# Nanobody side chains against a GmrSD C-terminal domain-containing protein

A lysine projects from a helix in the middle of this site, with a glutamate a turn to one side and more lysine a turn to the other. The helix belongs to the target, a GmrSD restriction endonucleases C-terminal domain-containing protein from Alphaproteobacteria, and the binder is a 119-residue nanobody (VHH). All structures and outcomes here come from computer modelling, so each ranking reflects predicted binding and nothing has been measured.

Target sequence: MTVRLIILLSIVCSGPAGAHGGGLNSDGCHNELKKGNYHCHRNSDTPDTESRDKPLRHTPYWRDLYSYRSYPTNISTGFYTDMKCPTNIDHVVSLKDAHESGGFNWSSSKRTRFANDKSNHVPSCRVINSSKGSSTPKDFFRKSSDGRGMDYEIKDRCAYVEIYFKVKKKYNLSFTNNAPEVFAQCGIALK

Starting nanobody: QVQLVESGGGLVQAGGSLRLSCAASGSISSTDIMGWYRQAPGKQRELVATIDGDGDIYYADSVKGRFTISRDNAKNTVYLQMNSLKPEDTAVYYCRHIPSTSEGLGKYWGQGTQVTVSS

Predicted structure:
């Protein structure tokens, strides 16, 4: 039986600041990483809304910070490959990418808004979504021969790049880990 | 299938104004990203402006403060109001549609409308 540790002692994600010290219960945030489901509930029922809205200073990424509410797609064609497939929702700018490019400075409410912003959502074949992970456009376009790429043909690379760019601008996120030439091929000049 | 038709281009003197329209002949979700690109002779096509379903807008630095993008979801139309036009704005202007959560993934570009700004 796997017991999720609730972190109580820090304002960063590893601290026991949650209601359940020692990690005996994951009731602070319900996260079944094996199933890919993510659910944060207000476990404490404590009125600590102010602490949840304050930015996390220099925190490492973890998915539970972003309170994504998953939803089923009614779409049977994946955005990236234009193939008929079982789909789920992909964050075009992944939660990890967003966190590392500026989201670590966000309040809890802004993290939640980002995670649930449908302008950053596309239906993706589950296989493609898993293969993409938290990749930036450069890494997502790489061949798998180096162990970091994807072997599938991306049908409209510029449609993906355009969404990625727009979302990063919407949230004032950094492009530091992005290759400018990938955007230039789509008519987008990174500064 | 969505078809995009641009209109409103033409010849105008520097300092003048034009309003471009892009009408969609198919269904466009209010959540889709609409935008304008332009391509001057011998140059690469470049992004000018975008608007998403939340009304969030991006402008390229070269047009910021002079151009205004807007959309009318009831008419399936996106507009580009171009003021204080300069000779370097001379280009073919293309409408772009990028579906996000909509069914039907494809490349949607208009045929383009010529804008010529004389000095």
């Amino acid at each position: 039986m796997t017991v999720r540790l609730i972190i109580l002692l820090s304002i960063v994600c590893s601290g026991p600041a949650g209601a359940h010290g020692g990690g005996l219960n994951s009731d602070g945030c319900h996260n079944e990483l094996k199933k890919g489901n993510y659910h944060c509930h207000r476990n404490s029922d404590t009125p600590d809304t102010e602490s949840r809205d304050k930015p996390l200073r220099h925190t490492p990424y973890w998915r539970d910070l972003y309170s994504y509410r998953s939803y089923p797609t009614n779409i049977s064609t994946g955005f990236y490959t234009d193939m008929k497939c079982p789909t789920n929702i992909d964050h075009v700018v992944s939660l990890k990418d967003a966190h590392e490019s500026g989201g670590f400075n966000w309040s809890s409410s802004k993290r939640t808004r980002f995670a649930n912003d449908k302008s950053n959502h596309v239906p993706s074949c589950r296989v493609i979504n898993s293969s993409k992970g938290s990749s930036t456009p450069k890494d997502f376009f790489r061949k798998s021969s180096d162990g970091r790429g994807m072997d599938y043909e991306i049908k409209d690379r510029c449609a993906y790049v355009e969404i990625y760019f727009k979302v990063k601008k919407k949230y004032n996120l950094s492009f530091t880990n992005n290759a400018p030439e990938v955007f230039a091929q789509c008519g987008i000049a990174l500064k | 299938q969505v078809q995009l038709v641009e209109s409103g281009g033409g010849l105008v003197q520097a300092g003048g104004s034009l309003r471009l329209s892009c009408a969609a002949s198919g269904s466009i979700s209010s959540t889709d990203i609409m935008g304008w690109y332009r391509q001057a002779p011998g140059k690469q096509r470049e992004l000018v402006a975008t608007i998403d379903g939340d009304g969030d807008i991006y402008y390229a630095d070269s047009v910021k403060g002079r151009f205004t993008i807007s959309r009318d979801n009831a008419k399936n139309t996106v507009y580009l109001q171009m003021n204080s036009l300069k000779p370097e704005d001379t280009a073919v202007y293309y409408c772009r549609h990028i579906p996000s959560t909509s069914e039907g993934l494809g490349k949607y570009w208009g045929q383009g409308t010529q804008v010529t700004v004389s000095s």

Residues are numbered sequentially along each chain, without an antibody numbering scheme.

That central lysine is the target's K166. In the starting model, the binder's CDR2 meets it with T50, D52 and D56, while binder Y58 lies against target F165 and K169. The target's E162 pairs with binder R96 and hydrogen-bonds to framework Y37. Nearby, binder I33 and I98 rest on target I163, and framework L47 on target F165 and I188. Further along CDR3, the binder reaches a target loop carrying F79.

Each variant is built on the running best and compared with it.

## L105E

Changing the binder's L105 to glutamate makes the design rank far worse. This CDR3 leucine lies against the aromatic ring of target F79, and with glutamate the model finds no convincing way to dock the nanobody. A carboxylate is costly to strip of water and a poor partner for a ring face, so the position probably needs a nonpolar side chain. The starting design remains the running best.

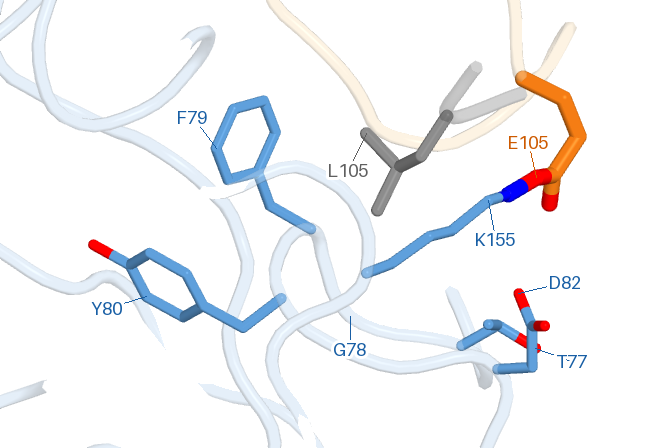
L105E near target F79, D82 and K155, with the old side chain in gray, the new one in orange and target residues in blue. Each close-up shows one of several predicted models, with close polar atoms joined by dashes; only those that persist from model to model count as bonds in the text.

## R96N, I98L and L105V

With R96N, I98L and L105V together in CDR3, the variant ranks far worse. Originally, binder R96 forms salt bridges with target D156 and E162, I98 sits against target A159, E162 and I163, and L105 covers target F79. The variant has no reliable pose to compare with these.

Asparagine is short and neutral, which makes the loss of the salt bridges a plausible cause. However, the other changes reshape nonpolar contacts at the same time, so none can be singled out. All are dropped.

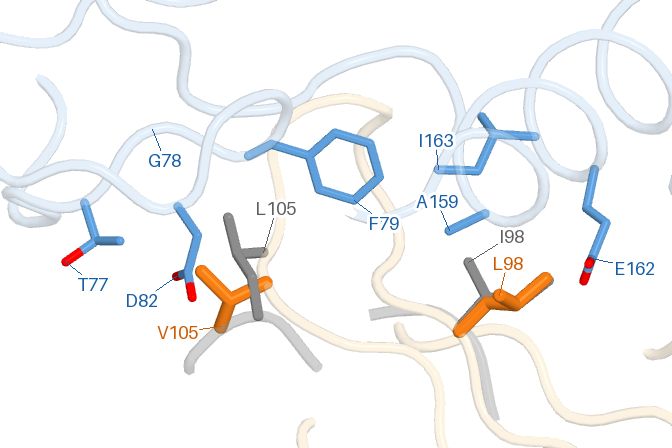
I98L and L105V, with the variant laid onto the earlier pose, beside target F79, A159, E162 and I163.

## I98R

On its own, I98R ranks far worse. The binder's isoleucine fits against the target helix at A159, E162 and I163, whereas the arginine variant cannot be placed with confidence. Although target E162 offers an opposite charge, it already pairs with binder R96. The likely problem is a long, charged side chain in a space suited to a compact hydrocarbon. I98 stays.

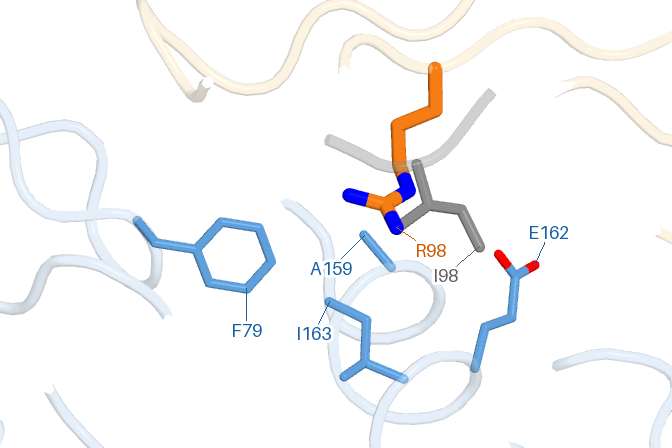
I98R beside target F79, A159, E162 and I163.

## S100P, T101G and L105V

The combination of S100P, T101G and L105V ranks better. In CDR3, binder S100 only grazes target K118, H121, V122 and P123, while its replacement, proline, settles against target I163. Binder T101 makes faint contact around target I75 and P123, and glycine is similarly detached. V105 keeps the leucine's contact with target F79 and adds K155 and D156.

Proline restricts the backbone and glycine permits unusual turns, so together they may help the loop adopt a better-fitting shape. Valine preserves the nonpolar character at 105. The gain belongs to the set, since no variant separates its members, and the whole set enters the running best.

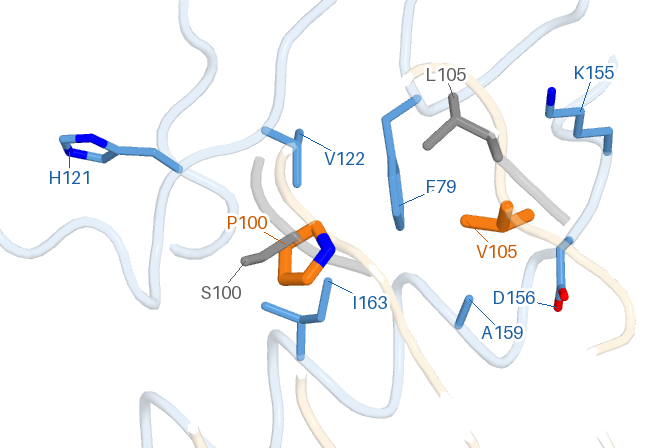
S100P and L105V among target F79, K155, D156 and I163.

## D56Y

Tyrosine in place of the binder's D56 ranks far worse. This CDR2 aspartate makes a salt bridge and a backbone hydrogen bond with target K166, and also lies against K170. With D56Y, no dependable complex emerges. The change removes a negative charge from a lysine-rich surface and adds a bulky ring, and either could disturb the fit. The aspartate is retained.

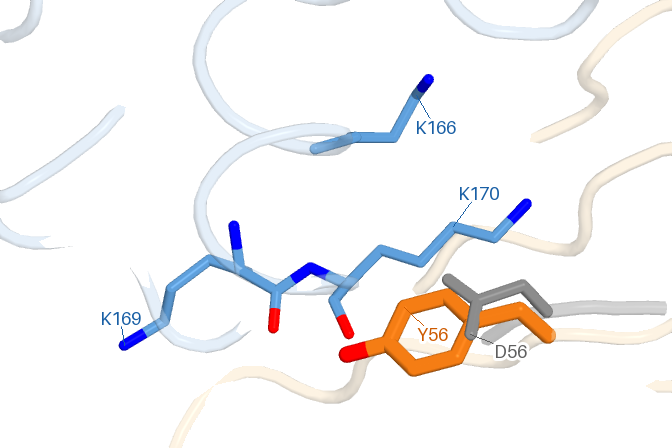
D56Y beside target K166, K169 and K170.

## D52E

The D52E variant ranks far worse. Binder D52, in CDR2, forms salt bridges with target K166 and K170, but the glutamate version yields no trustworthy pose. Because the charge is unchanged, the result points to geometry: an extra methylene probably carries the carboxylate beyond the spot where these lysines can share it. The running best keeps D52.

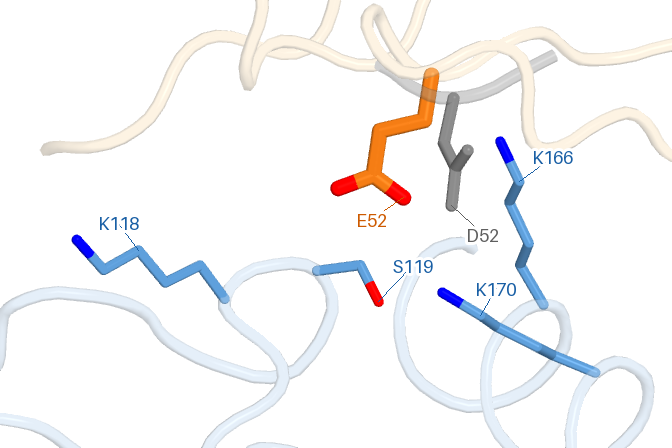
D52E with target K118, S119, K166 and K170.

## R96H

Putting histidine at the binder's position 96, R96H, ranks far worse. The arginine's salt bridges to target D156 and E162 give way to an uncertain placement of the whole nanobody. Histidine is shorter and mostly uncharged at neutral pH, so it is unlikely to span these acids as arginine does. This single change supports a need for R96, which is kept.

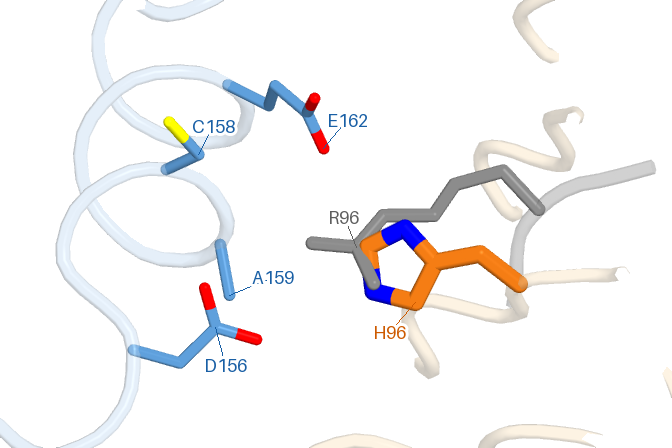
R96H near target D156, A159 and E162.

## D56E

D56E ranks worse. The binder's new glutamate preserves the backbone hydrogen bond to target K166 and the contact with K170, but loses the aspartate's salt bridge to K166. Neighbouring binder D52 also loses its salt bridge to K166, while binder T50 gains a hydrogen bond to that lysine.

The longer acid appears to rearrange the network around K166, trading charge pairs for a neutral partner. It is less damaging than tyrosine, but aspartate still seems the best fit and stays.

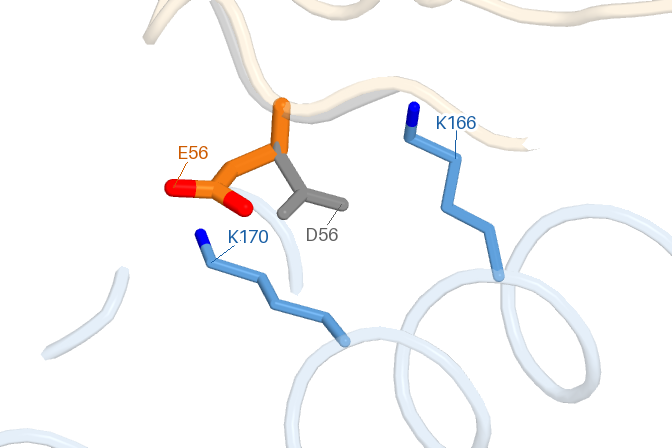
D56E beside target K166 and K170.

## E103G

Removing the side chain of binder E103, through E103G, gives a variant that ranks better. The CDR3 glutamate rests against target I75 and T77 with no salt bridge. Glycine only skims those residues, along with target G78, F79 and P123, and elsewhere binder I33 loses its contact with target K166.

Added packing therefore does not explain the gain. The design may benefit from shedding an unpaired charge beside a largely nonpolar patch, or from relieving crowding in the loop. G103 joins the running best.

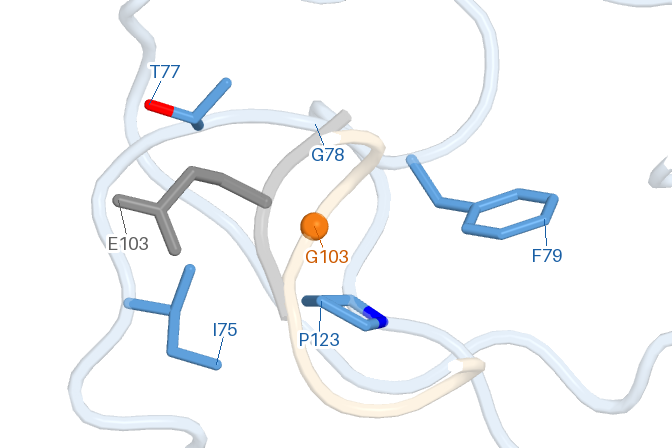
E103G near target I75, T77, F79 and P123.

## G103A

With G103A, the design ranks about the same. The binder's alanine just brushes target I75, where glycine skims a wider patch. Elsewhere, binder I33 regains target K166, P100 meets target S119, and G101 forms a backbone-to-backbone hydrogen bond with target K118.

These additions bring no clear predicted benefit. The tolerance of alanine suggests that being small and uncharged matters more at 103 than glycine's particular flexibility. The running best continues with glycine.

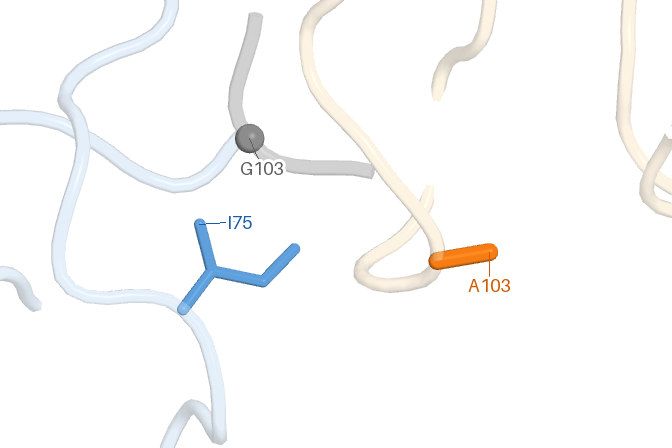
G103A beside target I75, with the old binder laid onto the new pose.

## R96K, I98V and G103D

Made together, R96K, I98V and G103D rank far worse. In the running best, binder R96 bridges target D156 and E162, I98 contacts target F79 as well as A159, E162 and I163, and G103 lightly touches the patch around F79. The variant does not settle into a credible pose.

Lysine keeps the charge but lacks arginine's broad hydrogen-bonding group, valine fills less space than isoleucine, and aspartate returns an acid to 103. Any of these could contribute, and none is carried forward.

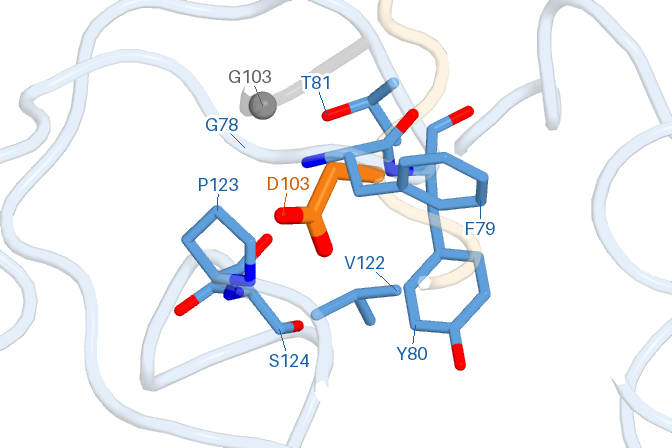
G103D near target G78, F79 and P123, with the variant laid onto the earlier pose.

## Y58R

Exchanging the binder's Y58 for arginine ranks far worse. The CDR2 tyrosine lies across target F165, K166 and K169. Arginine instead forms a salt bridge with target E162, hydrogen-bonds to the backbone of G187 and contacts I188, and the nanobody shifts on the target.

In the new pose, binder T50 hydrogen-bonds to target E162, T31 meets S119 and I33 meets K166. However, framework Y37 loses its hydrogen bond and packing with target E162, and Q44 loses its bond to the backbone of target A184. The new interactions apparently cannot repay the lost aromatic and framework contacts, so Y58 remains.

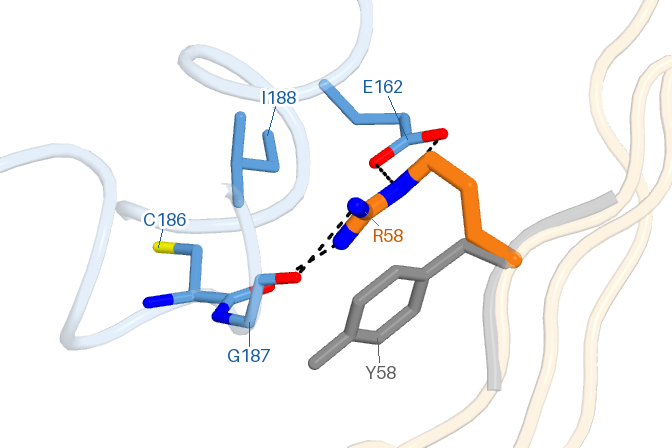
Y58R with target E162, G187 and I188, the old binder laid onto the new pose.

## D52E alongside G103

Made on the running best that now carries G103, D52E ranks far worse. This time there is a pose to inspect. Binder E52 contacts target K166 and keeps that salt bridge, but loses the one to K170, which binder D56 picks up. Binder T50 comes away from K166, and Q44 loses its hydrogen bond to target A184. Binder D54 also moves clear of the like-charged target D117, though that does not rescue the variant.

In both backgrounds, the shorter acid seems to match the spacing of the lysines better. D52 stays.

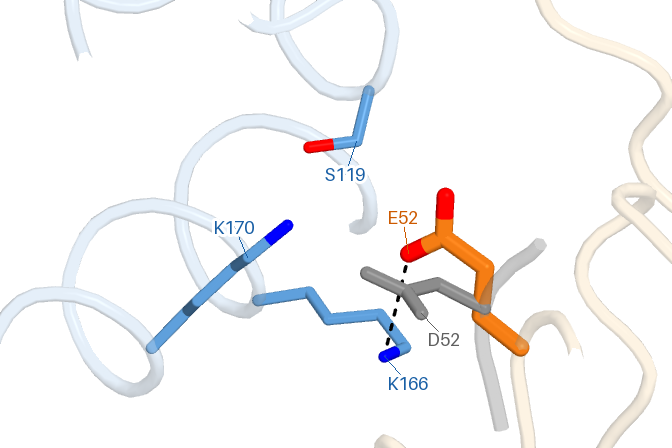
D52E beside target S119, K166 and K170.

## T50Q

The T50Q change ranks far worse. Binder T50 sits against target K166 at the base of CDR2, and glutamine leaves the docking unresolved. A longer polar side chain probably lacks room beside the lysine and its acidic partners, although without a firm pose this remains an inference. Threonine is kept.

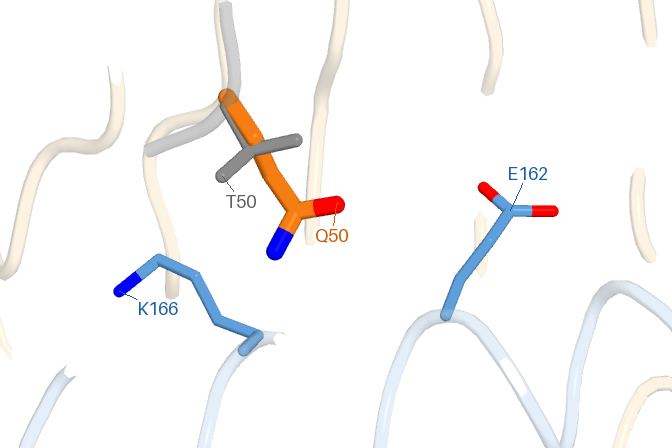
T50Q near target E162 and K166, with the variant laid onto the earlier pose.

## G101E

Glutamate at the binder's position 101, G101E, ranks far worse. The CDR3 glycine makes only glancing contact with target I75, H121 and P123, and glutamate likewise just grazes I75 and P123. Elsewhere, binder R96 no longer packs against target E162.

These small differences do not account for so large a drop. The loop may need glycine's backbone freedom after P100, or may tolerate an unpaired charge poorly. G101 is retained.

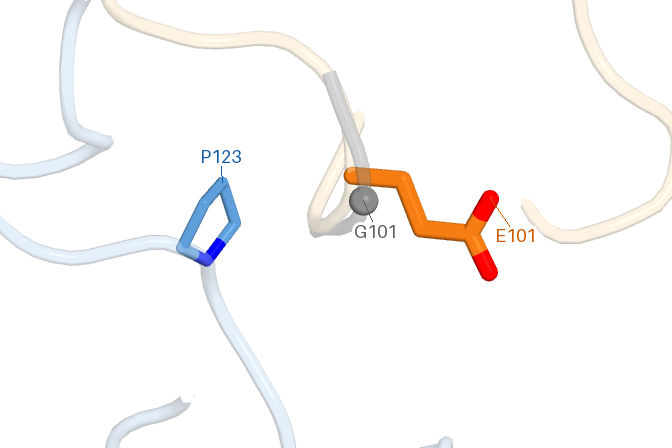
G101E beside target P123.

## D32L

The variant with D32L ranks better. Binder D32, in CDR1, has no consistent contact with the target, whereas leucine reaches target S119 and I163. It joins binder I33 and I98 around I163, and probably helps by extending the nonpolar cover of that residue.

Binder R96 loses its packing against target E162 here too, which suggests that this loss alone does not explain the G101E result. L32 becomes part of the running best.

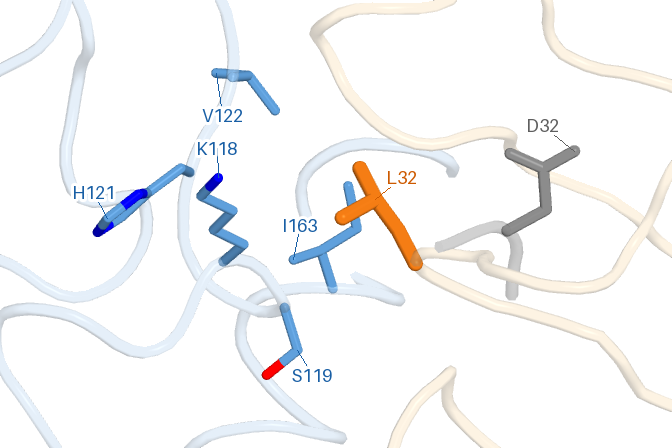
D32L among target K118, S119, V122 and I163.

## T50M, D56G and I98R

Combining T50M, D56G and I98R ranks far worse. Beforehand, binder T50 and D56 engage target K166, and I98 lies against target F79, A159, E162 and I163. Afterwards, the model offers no secure pose.

Methionine adds bulk at 50, glycine removes the acid at 56, and arginine puts charge into a nonpolar contact. I98R alone caused a large drop in the starting design and may suffice here, so the separate effects of T50M and D56G are unknown. The running best is unchanged.

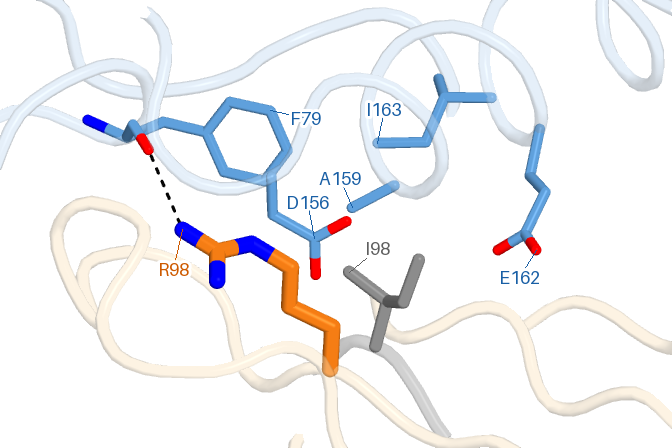
I98R beside target F79, D156, A159, E162 and I163.

## The resulting design

The overall best design carries D32L, S100P, T101G, E103G and L105V. It ranks far better than the start, and its interface is predicted with confidence. In this model, binder V105 rests on target T77 and F79, while binder K107 hydrogen-bonds to the backbone of F79 and forms a salt bridge with target D82.

Final nanobody: QVQLVESGGGLVQAGGSLRLSCAASGSISSTLIMGWYRQAPGKQRELVATIDGDGDIYYADSVKGRFTISRDNAKNTVYLQMNSLKPEDTAVYYCRHIPPGSGGVGKYWGQGTQVTVSS

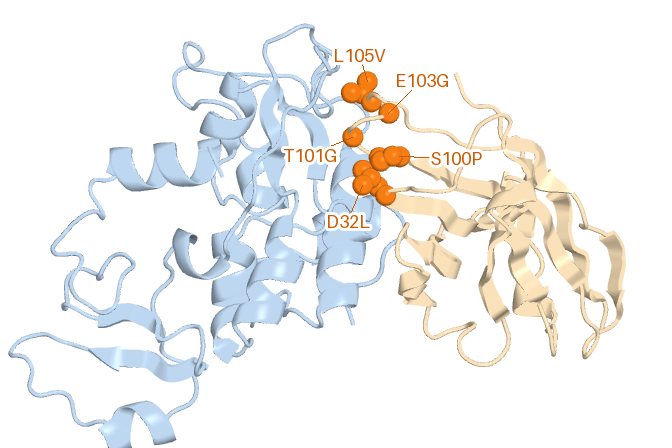
The whole final complex, with the target in pale blue, the binder in pale orange and side chains that differ from the start as orange spheres.

## What this target wants from a binder

The predictions favor precisely placed charges along the target helix. Target K166 and K170 are best met by short acids at binder 52 and 56, with a compact threonine at 50. Target D156 and E162 are best met by arginine at 96, and the F165 and K169 surface by tyrosine at 58. Binder Y37, L47, D54 and K107 also contribute modelled contacts, but no variant tests them.

Around target I163 and F79, the predictions favor nonpolar side chains: leucine at binder 32, isoleucine at 98, and valine or leucine at 105. The CDR3 loop fares best with proline at 100 and glycine at 101, which were introduced together with V105, and with glycine or alanine at 103.

The changes to avoid, by these predictions, are lengthening the acids at 52 and 56, enlarging position 50, replacing R96 or Y58, and placing arginine at 98 or glutamate at 101, 103 or 105. The modelled gains come from reshaping CDR3 and adding nonpolar contact from CDR1 while the charged core stays intact.